Side-chain swaps in an antibody Fv against RimM

The target was the 16S rRNA processing protein RimM, with this sequence: MAIFDDLRALYDNGWDASFDYKGQVCGIFPNSVYDIVVVLGDNKFKVSSFDELISLQIKGKTLLEIMSEVEVQYG

The starting Fv, numbered sequentially along each chain, was: VH: QVQLVQSGAEVKKPGSSVKVSCKASGGSFSNYAYHWVRQAPGQGLEWIGRIIVHFGITNYNQKFKGRATITADKSTSTAYMELSSLRSEDTAVYYCARSSDYDYLYLDYWGQGTLVTVSS VL: QIQLTQSPSSLSASVGDRVTITCSASSSVASIYWYQQKPGKAPKAWIYYTNKLESGVPSRFSGSGSGTDYTLTISSLQPEDFATYYCQQGSYGLLTFGGGTKVEIK

In silico complex, binder last:
């Protein structure tokens, strides 16, 4: 719930987010409400809505699950 | 200590290009965003764009899309900004600035500025 | 693109006066950053996250605001506060600066 609320705030305000996951640097970089870039180590994704953002899966884990395991910096 | 040292002043003809460098020291180069901001004589600050080095993410002021290219060289800890199709209204001091430890948006450290003069 | 409008564009005040500079955004922003610039010098980081002072900034400076309306206040103006102050926002990785407010001492 807390990560979901944080992602909603990021999406609504156009904030960047960054975090380390399993030794890889990751980030979320909104360009608009229709264009959000997500980088998870070597993988780069573009999603076009909040629903796509929270539904994004990498190797069987959602972004929410990944972010719940780490400390996230928002800006 | 963090230091941003920019390349020297340039005099350019209309229609040419300029590439300004910004050598960073005193920090982990890849961890930051490097921004380019210009200031025409007697005018305010105008943001050109940024690069978030580790991610290779760039963002540009739409005014400069198609003319400005921002790059970074991790091996030399140097950011670059190239502006093409120069016009007299591009005469300005060009600053590089590094983001803070807090986010990629607050400009903690600024270079000394590079004067680019475009004249016929 | 979010536009920032600073007011006033310039002001003249006496040492010891309370000075307030406003920054209005064309749509809501998460926070505002402030920079001080003296003639012939690069800008300096001054206030981040709306109300947090950069290291070395005197406590007579403060920042406040939310949504679209933000202020920078100098509680008791000093001669060294002569400068132009710029607000800045960075929503969606697209930075914009206000037009600047030039503070002059009478």

All structures and binding changes described here were predicted by a computational model, not observed in an experiment.

Round 1 introduced heavy-chain p.Tyr102Ser + p.Leu105Phe in CDR-H3, where Tyr102 had only grazed target Tyr74, and Leu105 target Gly75. The predicted interaction with the target benefited greatly, and this variant became the running best. Ser102 brushed the target's Gln73, Tyr74 and Gly75, while Phe105 lay against its Asp16 and Gly75. The broad ring probably filled space that leucine had left open, though neither swap was tested alone.

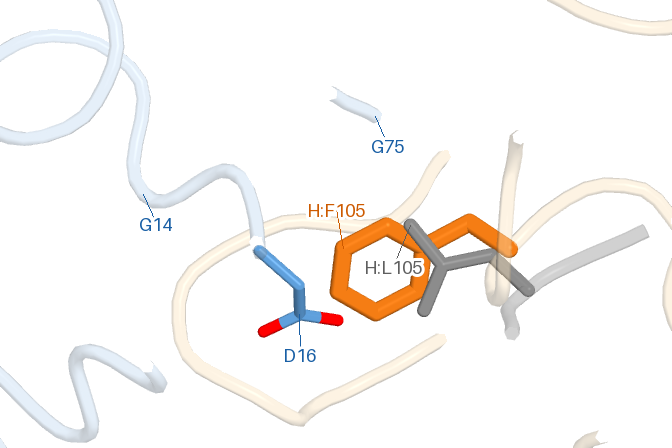
Heavy-chain p.Leu105Phe, with the old side chain in gray, the new one in orange, and target Gly14, Asp16 and Gly75 in blue. Dashes in these pictures mark polar contacts in a single prediction; the description keeps to bonds found in a majority of the models.

Round 2 altered CDR-L3 by light-chain p.Tyr92Ala + p.Gly93Trp. Tyr92 had hydrogen-bonded to the backbone of target Tyr11 and Asp12, nestled among Asn13, Gly14 and Pro30 through Val33, and paired its own backbone with that of Gly14. Gly93 had skimmed target Gly14 and Pro30. The binder's predicted grip was greatly loosened, and no reliable bound arrangement emerged. Removing a well-fitted ring, crowding the neighboring position, or both could have been responsible.

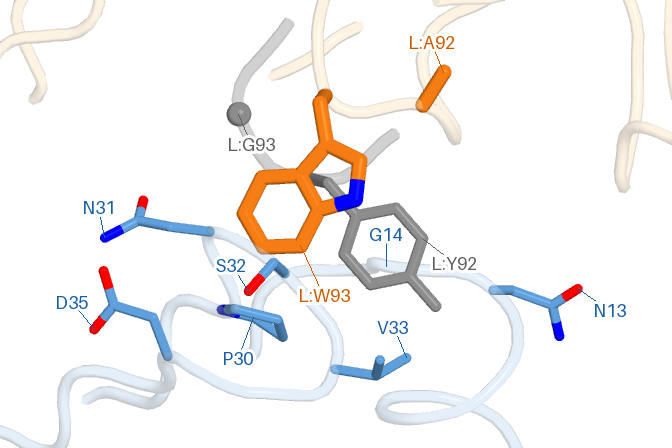
Light-chain p.Tyr92Ala + p.Gly93Trp laid onto the earlier pose, near target Asn13, Gly14 and Pro30 through Val33.

Round 3 tried heavy-chain p.Ile52Tyr in CDR-H2, where isoleucine had rested on target Phe29. The variant was predicted to perform worse than the running best. Tyr52 met target Val37 instead, and heavy-chain Tyr104 lost its contact with target Asp16. Tyrosine was probably too long for a spot that suited a compact, branched side chain.

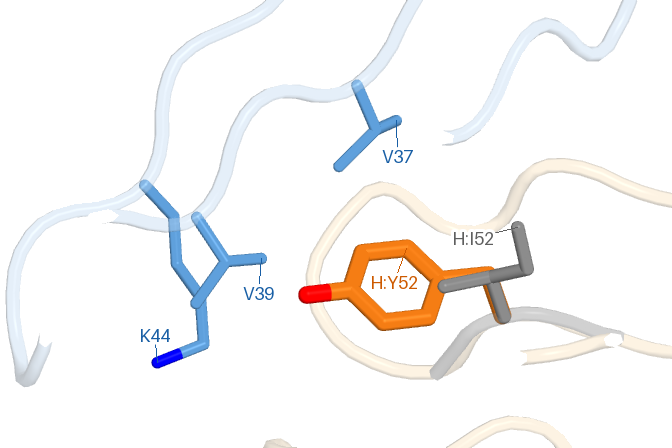
Heavy-chain p.Ile52Tyr near target Val37, Val39 and Lys44, with the old binder laid onto the new pose.

Round 4 made the swap heavy-chain p.Phe55Gly, removing a CDR-H2 ring that had covered Ser18, Val25, Cys26, Gly27, Phe29 and Val39 on the target's strands. Predicted affinity was roughly retained, and the running best kept Phe55. The Gly55 backbone hydrogen-bonded to target Lys44, and heavy-chain Ile57 picked up target Val39. These gains may have offset the missing ring, so extensive contact need not make a residue indispensable.

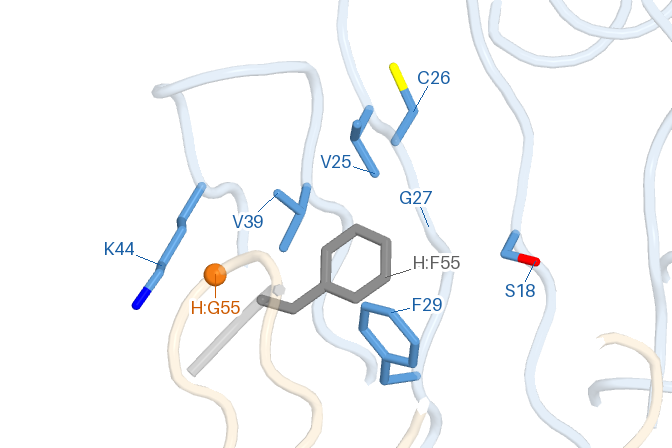
Heavy-chain p.Phe55Gly with target Ser18, Val25 through Gly27, Phe29, Val39 and Lys44.

Round 5 combined heavy-chain p.Asn59Leu + p.Phe105His. Asn59, in CDR-H2, had hydrogen-bonded to target Asn31, and Phe105 had leaned on target Asp16 and Gly75. The modelled interaction suffered heavily. Leu59 found no lasting partner, while His105 touched and hydrogen-bonded to Asp16. The binder shifted: heavy-chain Arg50 traded its salt bridge with target Asp16 for a hydrogen bond to Asn31. On the same chain, Ile52 left target Phe29, His54 moved from target Val25 to Lys44, and Phe55 gained target Val37. The new contacts apparently could not repay those lost.

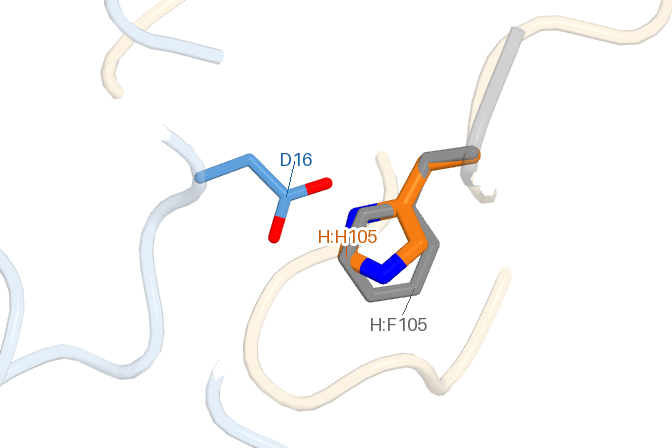
Heavy-chain p.Phe105His beside target Asp16, with the old binder laid onto the new pose.

Round 6 altered the binder by heavy-chain p.Ser100Gly + light-chain p.Tyr92Phe. Ser100, in CDR-H3, had made no consistent contact, whereas Tyr92 had bonded to the backbone of target Tyr11 and Asp12. The computed grip was loosened. Phe92 preserved the ring contacts and the backbone bond to target Gly14 but, lacking a hydroxyl, lost the bonds to Tyr11 and Asp12. That loss was a plausible cause, although glycine may also have made CDR-H3 floppier.

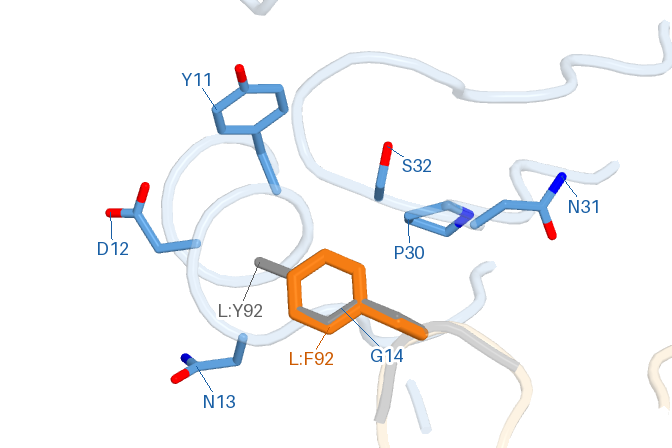
Light-chain p.Tyr92Phe with target Tyr11 through Gly14 and Pro30 through Ser32.

Round 7 paired heavy-chain p.Asn59His + light-chain p.Ser91Gln. Asn59 had bonded to target Asn31, and Ser91, in CDR-L3, had lightly touched target Asn13 and Gly14. Against the target, the variant was predicted to perform far worse than the running best. The model could not place it with confidence. Both replacements were larger and may have crowded the site, but no contacts were available to confirm this.

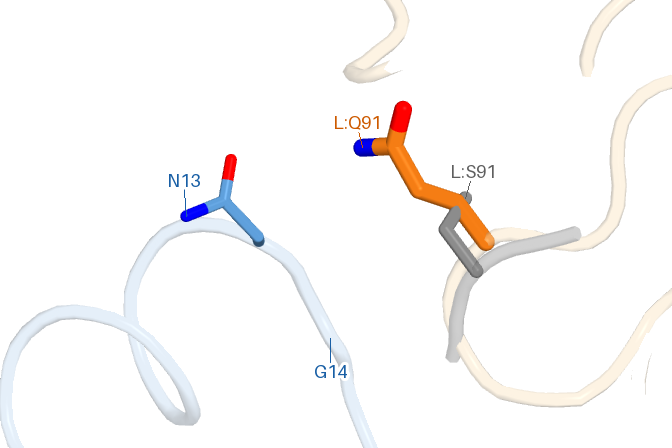
Light-chain p.Ser91Gln beside target Asn13 and Gly14.

Round 8 tested heavy-chain p.Arg50His, at the CDR-H2 residue that had formed a salt bridge with target Asp16. Predicted affinity was sharply diminished. His50 did not engage the target, and heavy-chain Asn59 lost its bond to target Asn31. Histidine, shorter and mostly uncharged, presumably lacked both the reach and the charge to pair with the aspartate.

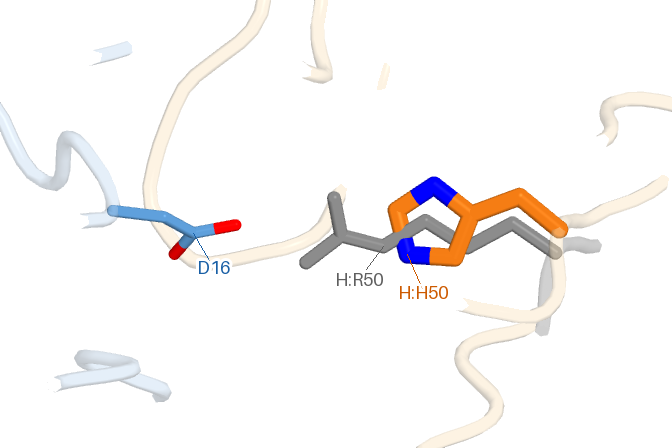
Heavy-chain p.Arg50His with target Asp16.

Round 9 brought heavy-chain p.Phe55Ile + light-chain p.Tyr92Phe, changing the rings that had lain by target Phe29 and Gly14, respectively. The predicted interaction suffered badly. Ile55 retained packing only with target Phe29 and Val39, and added a backbone bond to Lys44. Phe92 lost the hydroxyl's bonds and exchanged packing on target Pro30 for Asp12.

Elsewhere, heavy-chain Ser102 bonded to target Ser18 and light-chain Tyr49 engaged target Gln73, but heavy-chain His54, Ile57 and Asp103 let go of target Val25, Phe29 and Gly75, respectively. Disturbing both patches at once may have left too little to seat the binder well.

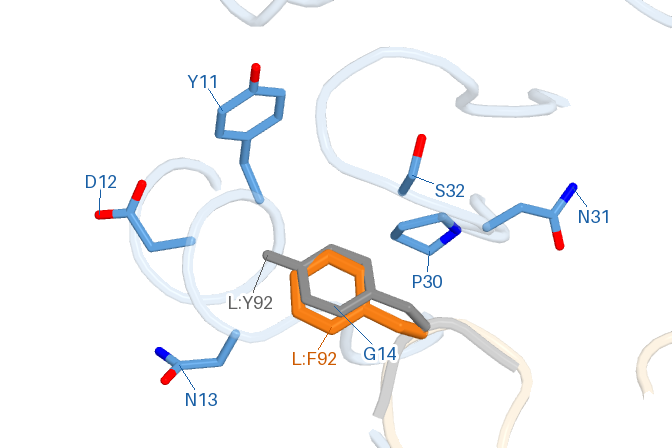
Light-chain p.Tyr92Phe among target Tyr11 through Gly14 and Pro30 through Ser32.

Round 10 altered the binder by heavy-chain p.His54Asn + light-chain p.Leu95Val. His54, in CDR-H2, had sat against target Val25, while Leu95, in CDR-L3, had no regular target partner. The predicted grip was tightened, and both swaps joined the running best. Asn54 only grazed Val25, and Val95 likewise had no regular partner, so the contacts did not explain the gain. Smaller side chains may have let the loops settle more comfortably.

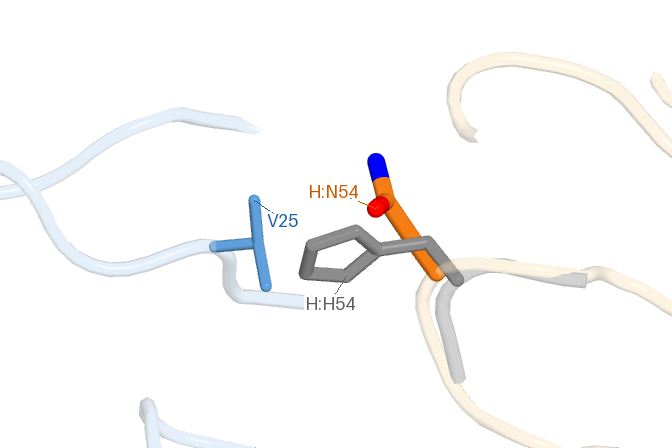
Heavy-chain p.His54Asn beside target Val25.

Round 11 tried heavy-chain p.Asp103Leu + light-chain p.Tyr92Gln. Asp103, in CDR-H3, had pressed on target Gly75, and Tyr92 had spanned the target segments around Gly14 and Asn31. In the model, the variant performed far worse than the running best. Leu103 merely skimmed target Tyr74 and Gly75, and Gln92 kept only the backbone bond to Gly14. A flexible amide probably could not replace a flat aromatic face, though the heavy-chain swap may have contributed.

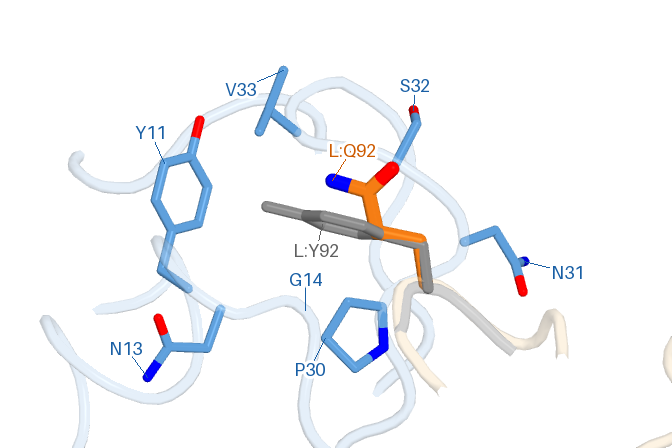
Light-chain p.Tyr92Gln with target Tyr11, Asn13, Gly14 and Pro30 through Val33.

Round 12 made the swap heavy-chain p.Phe55Arg, at the ring covering target Val25, Phe29, Val39 and their neighbors. Expected affinity fell far below that of the running best, and no trustworthy complex was obtained. Since glycine had been tolerated here, the likely problem was less the missing ring than a long, charged side chain over a largely nonpolar patch.

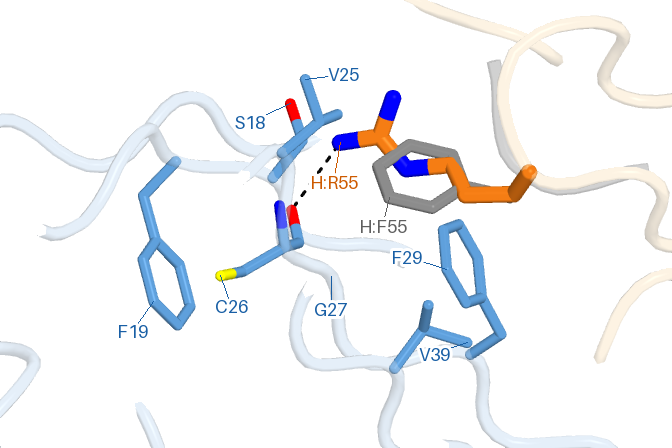
Heavy-chain p.Phe55Arg with target Ser18, Phe19, Val25 through Gly27, Phe29 and Val39.

Round 13 combined heavy-chain p.Phe55Arg + light-chain p.Leu94Thr. Phe55 had covered that same patch, while Leu94, in CDR-L3, had no persistent target contact. The predicted interaction suffered severely, and the binding geometry was again uncertain. Arginine alone had been enough for a large drop, and the threonine evidently offered no rescue.

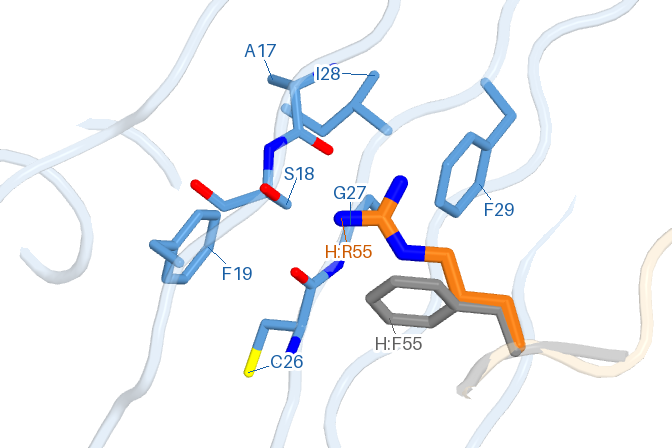
Heavy-chain p.Phe55Arg laid onto the earlier pose, near target Ala17 through Phe19 and Cys26 through Phe29.

Round 14 altered the binder by heavy-chain p.Asp101Tyr + light-chain p.Gly93Thr. Asp101, in CDR-H3, had lacked a stable target partner, and Gly93 had brushed target Gly14 and Pro30. The modelled grip was much loosened. Tyr101 reached target Gln73 and Thr93 pressed on target Asn31, which lost its hydrogen bond with heavy-chain Asn59. Threonine may have intruded on that polar pairing, a reminder that added contacts can displace more useful ones.

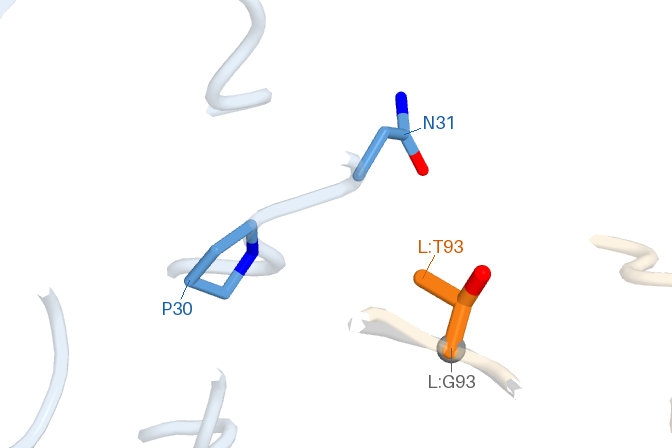
Light-chain p.Gly93Thr beside target Pro30 and Asn31.

Round 15 tested light-chain p.Tyr92Glu, replacing the ring that had lain against target Asn13, Gly14 and Pro30 through Val33. The variant was predicted to perform far worse than the running best and could not be positioned reliably. This lone swap showed that the position mattered in itself. Glutamate offers neither a ring nor a side-chain hydrogen-bond donor, and nearby target Asp12 may have repelled it.

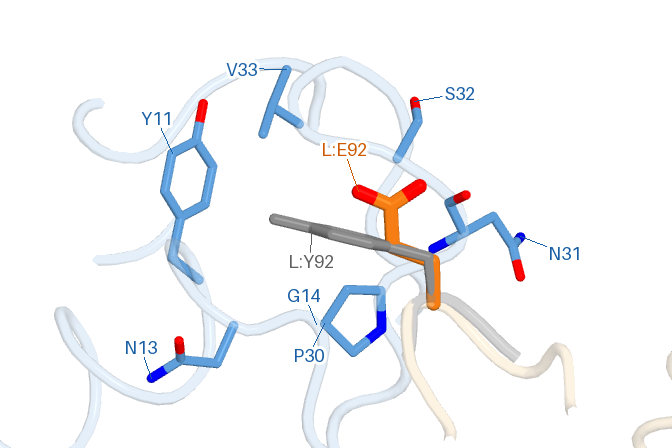
Light-chain p.Tyr92Glu laid onto the earlier pose, near target Tyr11, Asn13, Gly14 and Pro30 through Val33.

Round 16 paired heavy-chain p.Phe105Ile + light-chain p.Tyr92Phe. Phe105 had rested on target Asp16, and Tyr92 had bonded to the backbone of target Tyr11 and Asp12. Computed affinity was greatly diminished. Ile105 fell out of regular contact, and Phe92 kept its packing without the hydroxyl's bonds. The drop was larger than in round 6, hinting that the ring at 105 mattered too, although the two variants also differed elsewhere.

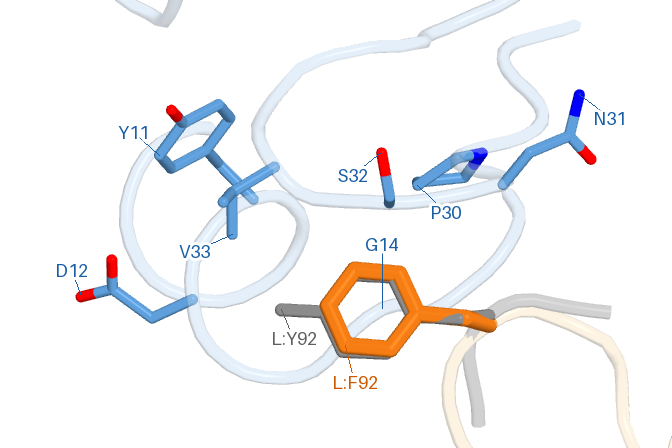
Light-chain p.Tyr92Phe with target Tyr11, Asp12, Gly14 and Pro30 through Val33.

Round 17 introduced heavy-chain p.Ser102Gln + light-chain p.Gly93Leu. Ser102 had made glancing contact with target Gln73 through Gly75, and Gly93 with target Gly14 and Pro30. The predicted interaction suffered greatly, with no dependable structure to inspect. Every variant that enlarged Gly93 had fared poorly, suggesting a need for little bulk or for glycine's backbone freedom, but each had carried a second swap.

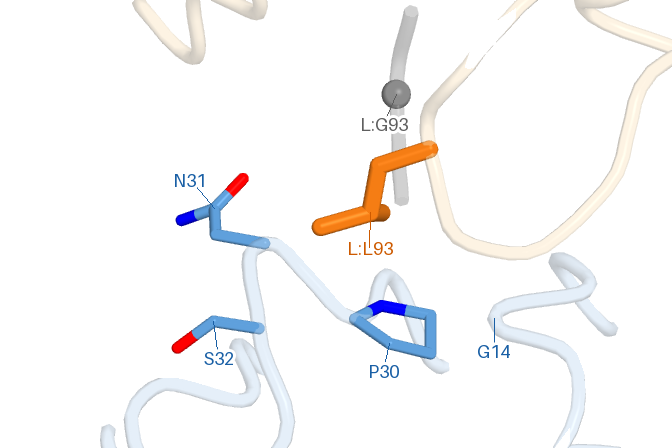
Light-chain p.Gly93Leu with target Gly14 and Pro30 through Ser32.

Round 18 altered CDR-H2 by heavy-chain p.Gly56Asp, where glycine had made no sustained contact with the target. The predicted grip was tightened, and the variant became the running best. Asp56 came just within reach of target Lys44. Opposite charges attract without close packing, which may explain the benefit from so light a touch.

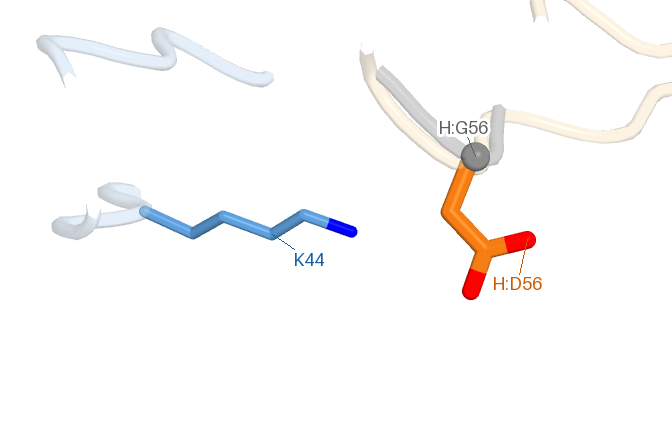
Heavy-chain p.Gly56Asp beside target Lys44.

The best design overall carried heavy-chain p.His54Asn + p.Gly56Asp + p.Tyr102Ser + p.Leu105Phe and light-chain p.Leu95Val. It was predicted to bind far better than the starting Fv, with a confidently modelled interface. Its sequence was: VH: QVQLVQSGAEVKKPGSSVKVSCKASGGSFSNYAYHWVRQAPGQGLEWIGRIIVNFDITNYNQKFKGRATITADKSTSTAYMELSSLRSEDTAVYYCARSSDSDYFYLDYWGQGTLVTVSS VL: QIQLTQSPSSLSASVGDRVTITCSASSSVASIYWYQQKPGKAPKAWIYYTNKLESGVPSRFSGSGSGTDYTLTISSLQPEDFATYYCQQGSYGLVTFGGGTKVEIK

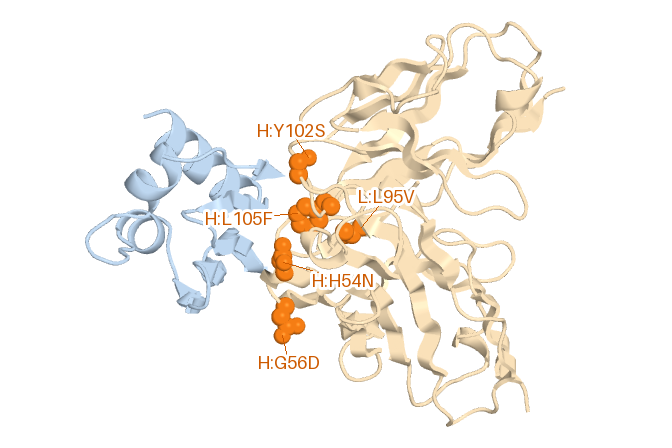
The whole final complex, with the target in pale blue, the binder in pale orange, and side chains that differ from the start as orange spheres.

Taken together, the predictions favored tyrosine at light-chain 92, its ring against the target segments around Gly14 and Asn31 and its hydroxyl bonded to the backbone of target Tyr11 and Asp12. Around target Asp16, they favored a long, positive side chain at heavy-chain 50, accompanied by the rings of heavy-chain Tyr104 and Phe105. Target Phe29 and its neighbors suited the nonpolar heavy-chain Ile52, Phe55 and Ile57, although glycine was tolerated at 55, and an acidic residue at heavy-chain 56 suited target Lys44. On the weaker evidence of paired swaps, they also favored heavy-chain Asn59 opposite target Asn31, glycine at light-chain 93, and modest side chains at heavy-chain 54 and 102 and light-chain 95.

The predictions argued against tyrosine's bulk at heavy-chain 52, arginine at heavy-chain 55, breaking the salt bridge to target Asp16, crowding target Asn31, and giving up either the ring or the hydroxyl of light-chain Tyr92.